The target is a peptidase C1A papain C-terminal domain-containing protein from Pentapetalae, possibly a single domain of it.

Target sequence: MVPKNDEEALLKAAANQPVSVALEGTGRDFQLYSGGVFTGDCGNSLTHAATIVGYGTSEEGLNYWLIKNSWGETWGENGYMRIQRNVETQGGLCGIAMKASYPIA

Starting nanobody, numbered sequentially along the chain: QVQLVESGGGLAQAGGSLRLSCAASGRTDGVLSMAWFRQPPGKEREFVAAGFRVIDVTYYADSVKGRFTISRDNAKNTVYLQMNSLKPEDTAVYYCAANRFGLSKKESEYPYWGQGTQVTVSS

Predicted complex (target, then binder):
């Protein structure tokens, strides 16, 4: 398990392997996401699972996670979402830092 | 675990074009981003271009925007740098770099590097 509510710890984990996460995926902004770095309204009801497969910083300076979703290639950016990283909310945007894990090899 | 081999360098005239290739081997299924850096004679190595393998997000250095294009062929584990409208200032050793997780303009973020290919642009 990755330390709960700690996006720095989550980044260290994500820099070494894909990371399974839970997040709120039921919101309208999340479901309608089509591109860019997501900064929309989102709660922290952990209703959906996804995988962090990368991270970066946009040209505008927004830090983000790159997540792989399971809603097909027509959702988001070819089936992926860039979601804002290092937000003020304790559990991260959509609760992404609340329940993260990866297998130990 | 990831090996990178650049090719396609050589001599070009100002205004001309070259296409560089970087072939990746080894554990390439874990490579998320690839980048090009260059080292001009007597200068520090500098960022040229980078992109994710899985989505259409690319970065370019200001000095090459509109002239250079990074592209990829994921089936061949290869990234390309199409260099158009070449200038003598583009003369450098060009390096391919790869990262499993992050996309960045900073060379310190890339653990895997090729040996480089020389590009020389004459007037």
């Amino acid at each position: 398990m990755v330390p709960k509510n700690d996006e720095e710890a989550l980044l260290k984990a994500a820099a070494n392997q894909p990371v399974s996460v839970a997040l709120e995926g039921t919101g309208r902004d999340f479901q309608l996401y089509s591109g860019g770095v997501f900064t929309g309204d989102c709660g922290n009801s952990l209703t959906h699972a996804a995988t962090i497969v990368g991270y970066g910083t946009s040209e505008e300076g927004l830090n983000y996670w790159l997540i792989k979703n399971s809603w097909g290639e027509t959702w988001g950016e070819n089936g992926y979402m860039r979601i804002q990283r290092n937000v003020e909310t304790q559990g991260g945007l959509c609760g992404i830092a609340m329940k993260a894990s990866y297998p130990i090899a | 675990q990831v090996q990178l081999v650049e090719s396609g360098g050589g001599l070009a005239q100002a205004g001309g074009s070259l296409r560089l290739s970087c072939a990746a081997s080894g554990r390439t299924d874990g490579v998320l981003s690839m980048a090009w850096f260059r080292q001009p004679p007597g200068k520090e190595r500098e960022f040229v271009a980078a992109g994710f393998r899985v989505i259409d997000v690319t970065y370019y250095a200001d000095s090459v925007k509109g002239r250079f294009t990074i592209s990829r062929d994921n089936a061949k584990n290869t990234v390309y740098l199409q260099m158009n409208s070449l200038k003598p200032e583009d003369t450098a050793v060009y390096y391919c770099a790869a990262n499993r997780f992050g996309l960045s303009k900073k060379e310190s973020e890339y653990p895997y590097w090729g040996q480089g290919t020389q590009v020389t642009v004459s007037s």

Every structure and binding outcome here comes from prediction, and nothing has been measured.

The first step changes F101V and L103P in CDR3, and the design is predicted to bind better. Phe101 lay across the target's Ala14 to Pro18 and Tyr55, whereas the smaller Val101 packs only on Tyr55. The backbone hydrogen bonds from binder positions 101 and 103 to Tyr55 give way to one from Gly102, and Asp56 in CDR2 gains a backbone hydrogen bond to the target's Asn78. Pro103 only grazes the target. Broad coverage by a ring appears unnecessary here, and the pair becomes the incumbent.

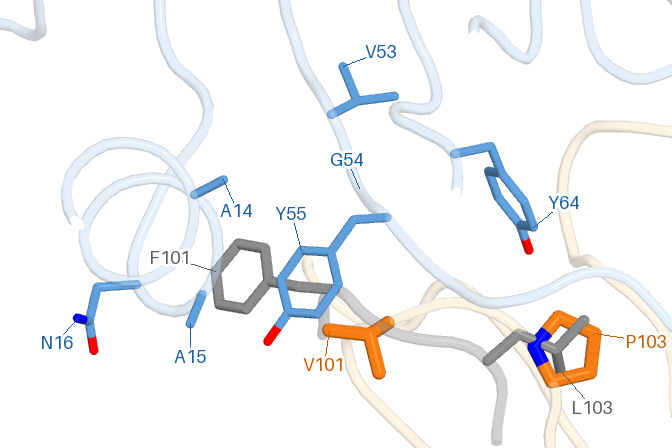
F101V and L103P near the target's Ala14, Ala15, Tyr55 and Tyr64, with old side chains gray, new ones orange and target residues blue. The close-ups each come from a single predicted structure, whose polar contacts are dashed; some don't hold up in repeat predictions, and the text doesn't count them.

Combining F52Y in CDR2 with K105D in CDR3 is predicted to weaken binding, and no reliable pose emerges. Phe52 rested on the target's Tyr64, Leu66 and Arg82, while Lys105 formed a salt bridge with its Glu59. Aspartate would put like charges together, a plausible cause, though the changes are not separated.

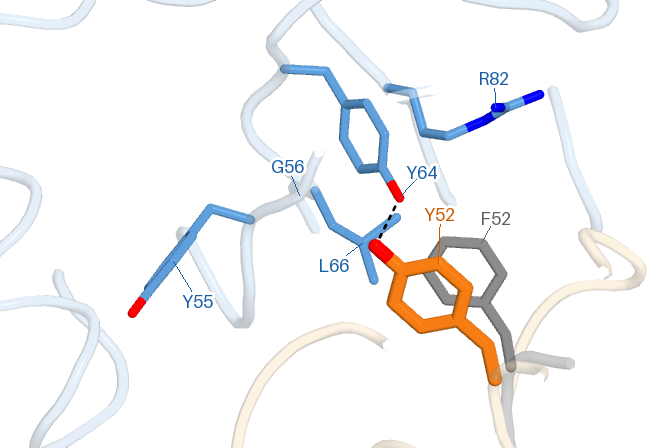
F52Y beside the target's Tyr64, Leu66 and Arg82.

With V54L in CDR2 and K105Y, the design is predicted to bind far worse and cannot be placed with confidence. Leucine lengthens a side chain that sat against the target's Tyr80, and tyrosine removes the charge that paired with its Glu59. Crowding or the missing salt bridge could each contribute.

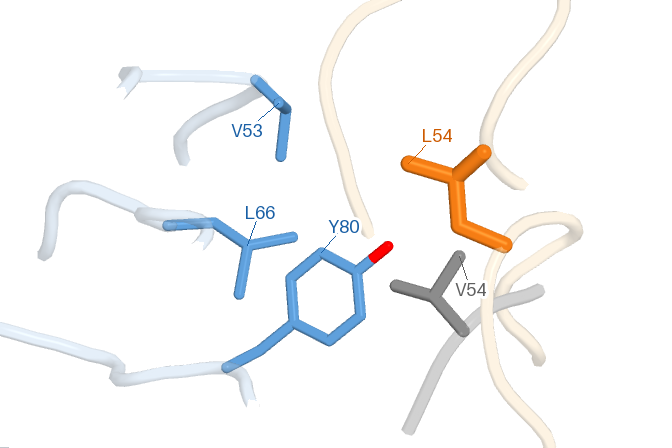
V54L with the target's Val53, Leu66 and Tyr80.

Next come L32F in CDR1 and D56I in CDR2, and the modelled interface deteriorates sharply, leaving no dependable pose. Leu32 packed on the target's Gly54 and Leu66, where a rigid ring may not fit. Asp56 made a backbone hydrogen bond to the target's Asn78, and a branched hydrophobic replacement might reshape that part of the loop.

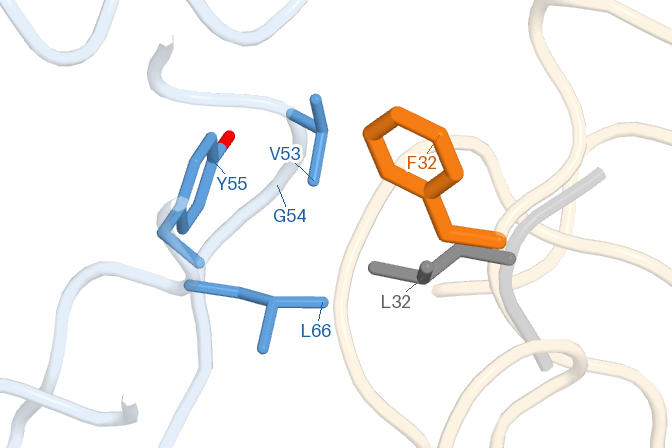
L32F near the target's Val53, Gly54, Tyr55 and Leu66.

S33A in CDR1 together with F52Y is predicted to strengthen binding. Position 33 has no stable target contact before or after. Tyr52 keeps the ring packing on the target's Tyr64 and Leu66, leaves Arg82, and adds a hydrogen bond to Tyr64.

Elsewhere, the binder's Tyr59 also hydrogen-bonds to Tyr64, and framework Lys65 gains a salt bridge with the target's Glu59. The backbone hydrogen bond to Asn78 passes from binder Asp56 to Val54, and the one from Gly102 to Tyr55 disappears. Tyrosine plausibly suits a site that is both hydrophobic and polar, but Ala33 may contribute indirectly. Both changes are kept.

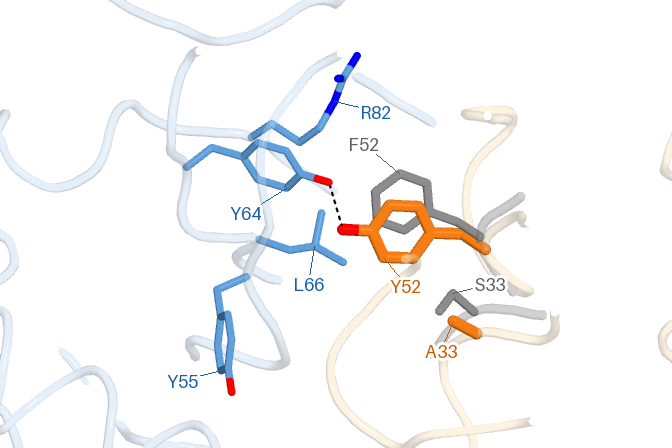
F52Y and S33A, shown with the target's Tyr55, Tyr64, Leu66 and Arg82.

The CDR2 pair I55V and D56V is predicted to bind much worse than the new incumbent. Ile55 packed on the target's Glu77, Tyr80 and Arg82, and the shorter valine no longer reaches Arg82. Position 56 loses its faint touch on Asn78. The binder's Val54 also gives up its hydrogen bond to Asn78, and its Tyr59 loses the target's Ser58 and Tyr64, suggesting a disturbance that spreads along CDR2.

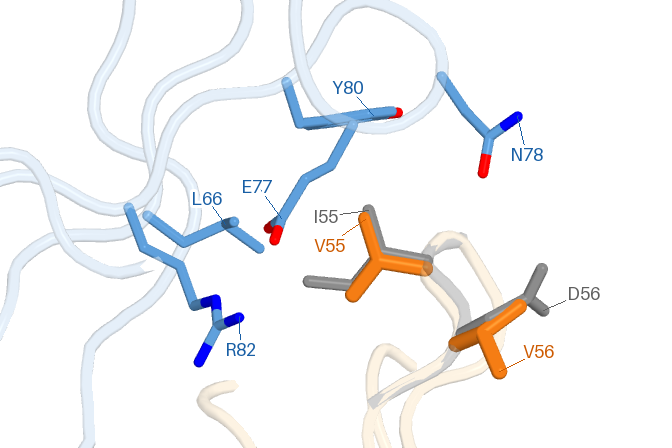
I55V and D56V near the target's Glu77, Asn78, Tyr80 and Arg82.

On its own, P103A improves the modelled interface. Neither proline nor alanine holds a lasting contact with the target, and the only contact difference is that the binder's Tyr52 stops packing on the target's Tyr64 while keeping its hydrogen bond. The contacts do not explain the gain, though releasing proline's backbone constraint may let CDR3 settle more easily. Ala103 joins the incumbent.

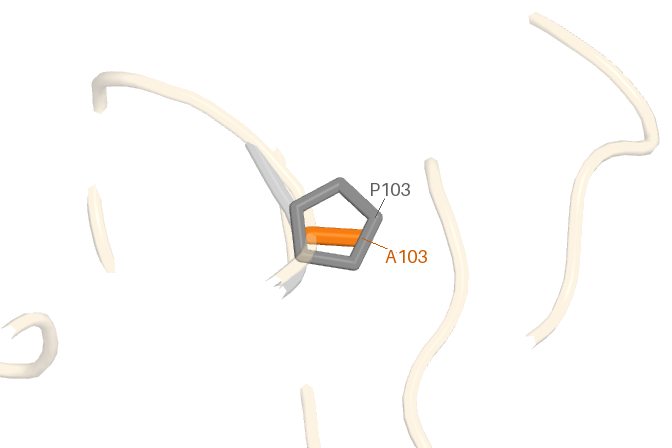
P103A, with no target residue close enough to be drawn.

Y52R is predicted to weaken binding greatly, and the complex has no trustworthy pose. Tyr52 hydrogen-bonded to the target's Tyr64 and packed on Leu66. Arginine can donate hydrogen bonds, but its flexible, charged side chain is probably a poor substitute for a ring against leucine.

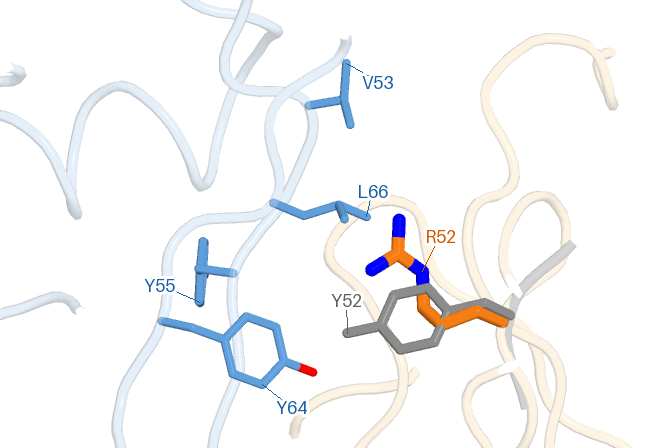
Y52R laid onto the earlier design's pose, with the target's Tyr55, Tyr64 and Leu66.

When I55V is paired with V101F, the design is predicted to bind far worse, with its placement uncertain. In the incumbent, Ile55 lies on the target's Glu77, Tyr80 and Arg82, while Val101 now packs on Ala15 and Tyr55 and shares a backbone hydrogen bond with Tyr55. This step trims one hydrophobic contact and enlarges another, and either could be responsible.

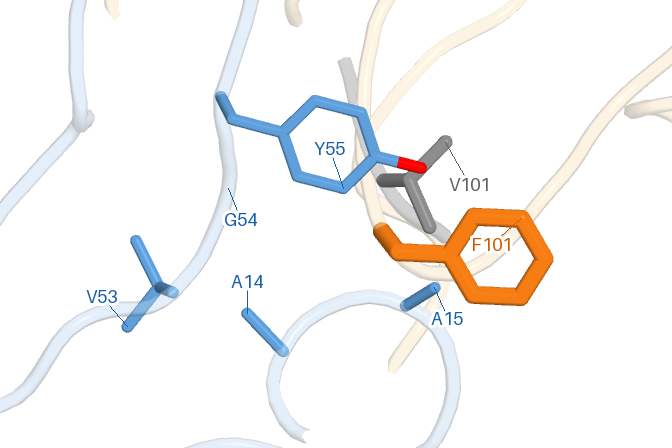
V101F beside the target's Ala14, Ala15 and Tyr55.

Predicted binding weakens with V57I in CDR2. Both valine and isoleucine pack on the target's Arg82, so the contacts offer no clear explanation. The extra carbon finds no new partner and may simply fit less comfortably against the arginine.

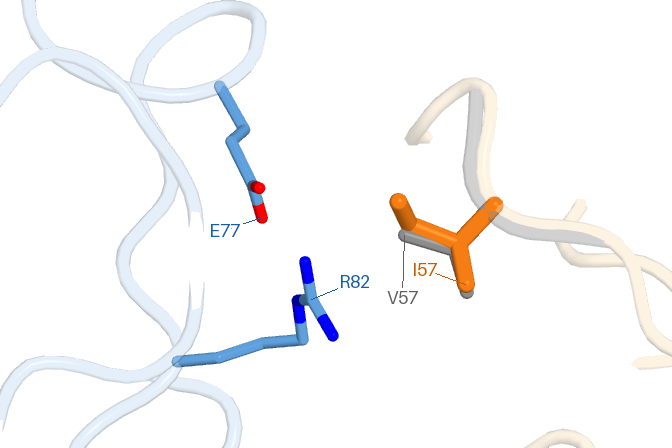
V57I with the target's Glu77 and Arg82.

Y52V with R100K in CDR3 makes the modelled interface deteriorate badly, and no convincing pose remains. Valine lacks both the hydroxyl for the target's Tyr64 and the ring that covered Leu66. Arg100 only brushed the target's Val53, and lysine preserves its charge, so position 52 is the likelier cause, although the step does not isolate it.

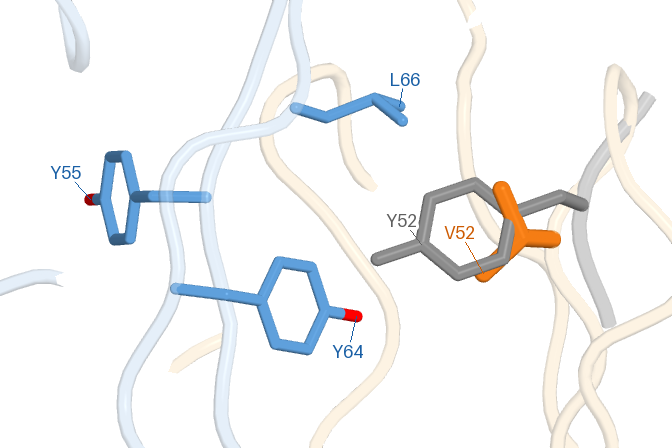
Y52V near the target's Tyr55, Tyr64 and Leu66.

Y59H in CDR2 leaves predicted binding about the same. The binder's Tyr59 hydrogen-bonded to the target's Thr57 backbone and Tyr64, and packed on Ser58 and Glu59. Histidine retains the packing on Glu59 and hydrogen-bonds to that residue instead. A smaller polar ring seems able to compensate through a different partner, but the incumbent keeps tyrosine.

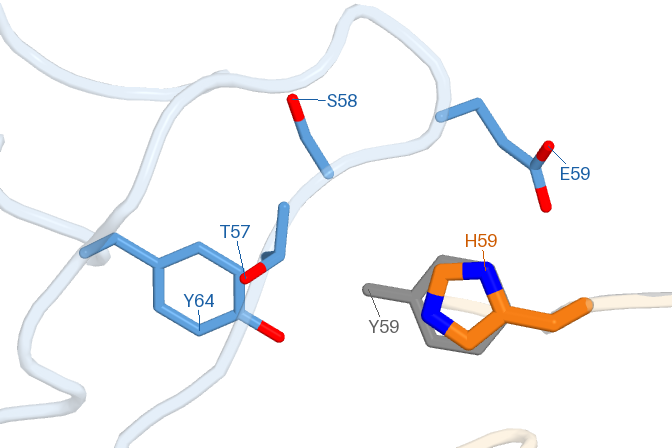
Y59H with the target's Thr57, Ser58, Glu59 and Tyr64.

The step combining Y52T and V101I is predicted to bind much worse and yields no credible pose. Threonine has a hydroxyl, but is probably too short to reach the target's Tyr64 or cover Leu66 as Tyr52 did. Isoleucine adds bulk where Val101 met the target's Ala15 and Tyr55. Their separate effects are unknown.

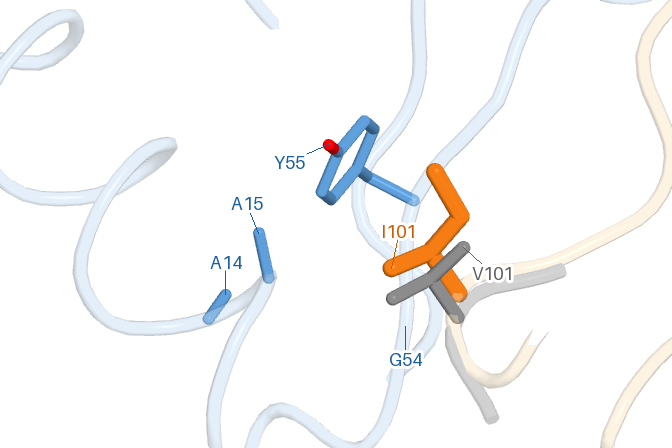
V101I near the target's Ala14, Ala15 and Tyr55.

V101F alone is predicted to weaken binding. Phe101 keeps the backbone hydrogen bond and packing with the target's Tyr55, but loses valine's contact with Ala15 and does not recover the broad coverage it had at the start. This isolates a preference for valine in the incumbent, perhaps because it fits more neatly between the target's helix and strand.

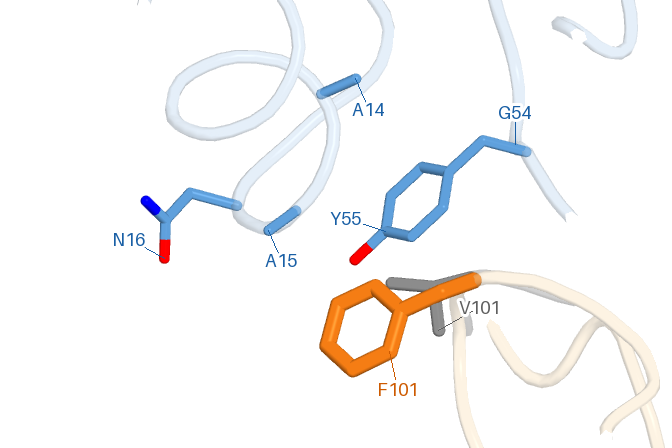
V101F with the target's Ala14, Ala15, Asn16 and Tyr55.

With Y52F and K105R, the modelled interface deteriorates. Phe52 still packs on the target's Leu66 but cannot hydrogen-bond to Tyr64, while Arg105 maintains the salt bridge with Glu59. The binder's Tyr59 also loses its hydrogen bonds to Thr57 and Tyr64, and Val101 comes away from Ala15. The hydroxyl at 52 may help organize this polar network, though the bulkier arginine could also disturb it.

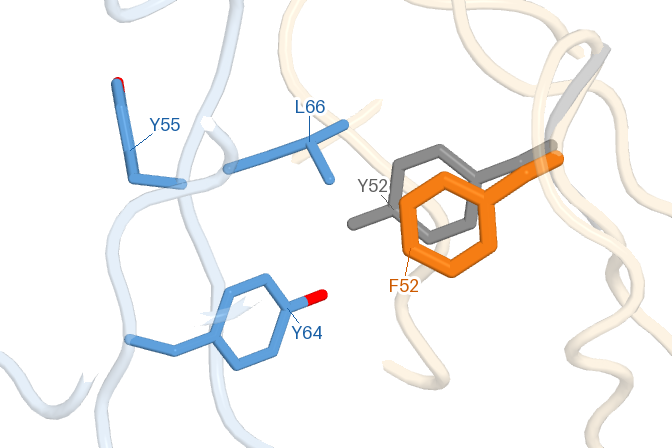
Y52F beside the target's Tyr55, Tyr64 and Leu66.

The Y59K variant is predicted to bind worse. Lysine preserves the hydrogen bond to the target's Thr57 backbone but loses the packing on Ser58 and Glu59 and the hydrogen bond to Tyr64. Despite its positive charge, it forms no salt bridge with Glu59. Since histidine was tolerated, a polar ring resting on the target's Glu59 appears more useful here than a charged chain.

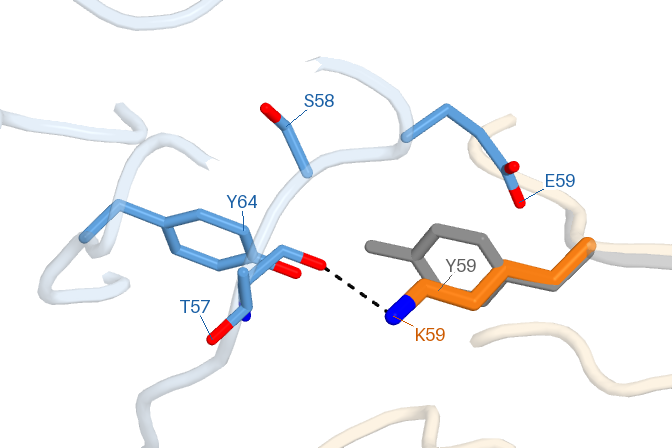
Y59K with the target's Thr57, Ser58, Glu59 and Tyr64.

V101W is predicted to weaken binding severely. Like valine, tryptophan packs on the target's Ala15 and Tyr55 and keeps the backbone hydrogen bond to Tyr55, so the contacts do not account for the drop. Taken with phenylalanine, it suggests that increasing ring size is increasingly awkward at this site.

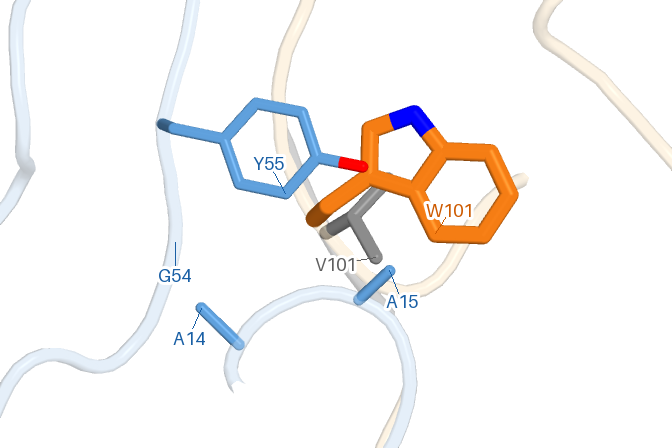
V101W near the target's Ala14, Ala15, Gly54 and Tyr55.

For I55N with G102V in CDR3, the design is predicted to bind far worse and has no well-defined pose. Asparagine puts a polar amide where Ile55 packed on the target's Glu77, Tyr80 and Arg82. Gly102 made only slight contact with the target's Tyr55, but valine adds bulk and restricts the backbone right next to Val101. Either change might unsettle the interface.

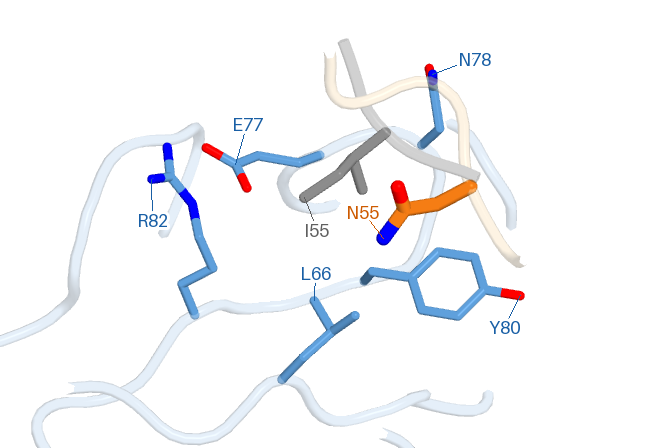
I55N with the target's Glu77, Asn78, Tyr80 and Arg82.

Under Y52R and V101A, the modelled interface deteriorates greatly, again without a reliable pose. Arginine displaces the tyrosine that engaged the target's Tyr64 and Leu66, and alanine shortens the side chain that met Ala15 and Tyr55. Y52R alone already had a similar effect, so this says little about Ala101.

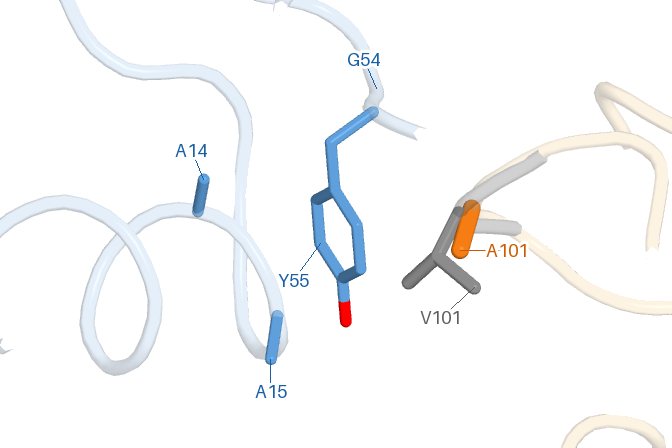
V101A laid onto the earlier design's pose, with the target's Ala14, Ala15 and Tyr55.

The best design is the incumbent reached with P103A, which differs from the start by S33A, F52Y, F101V and L103A. It is predicted to bind far better than the starting nanobody, with moderate confidence in the modelled interface.

Final sequence: QVQLVESGGGLAQAGGSLRLSCAASGRTDGVLAMAWFRQPPGKEREFVAAGYRVIDVTYYADSVKGRFTISRDNAKNTVYLQMNSLKPEDTAVYYCAANRVGASKKESEYPYWGQGTQVTVSS

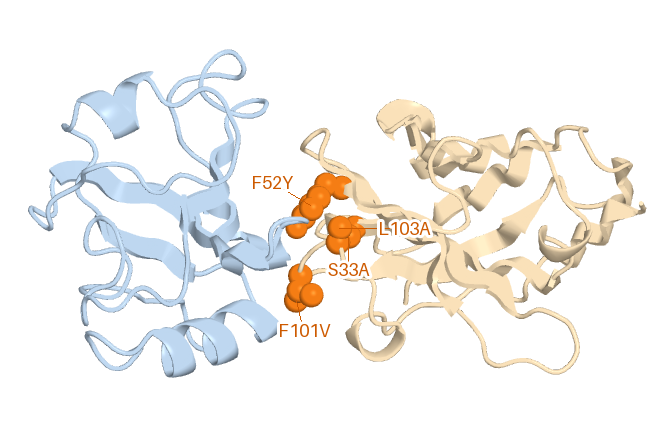
The whole final complex, with the target pale blue, the binder pale orange and side chains that differ from the start as orange spheres.

The predictions favor a binder that covers the target's strands with closely fitted side chains, mostly from CDR2. Position 52 does best with tyrosine, whose ring lies on the target's Leu66 and whose hydroxyl can reach Tyr64. Binder position 59 suits a polar ring, tyrosine or histidine, against the target's Glu59. Val101 provides a compact contact with the target's Ala15 and Tyr55 alongside a backbone hydrogen bond, and nearby position 103 favors alanine over proline despite lacking a stable contact.

Aliphatic binder residues supply the remaining packing: Leu32 on Leu66, Val54 on Tyr80 with a backbone hydrogen bond to Asn78, Ile55 across Glu77, Tyr80 and Arg82, and Val57 on Arg82. The binder's Lys65 and Lys105 offer positive charge to the target's Glu59.

Single changes predict weaker binding for arginine at 52, isoleucine at 57, lysine at 59 and large aromatic rings at 101. On the less certain evidence of paired changes, the predictions also disfavor small residues at 52, larger ones at 32, 54 or 102, a shorter or polar residue at 55, hydrophobic replacements for Asp56, and loss of the positive charge at 105.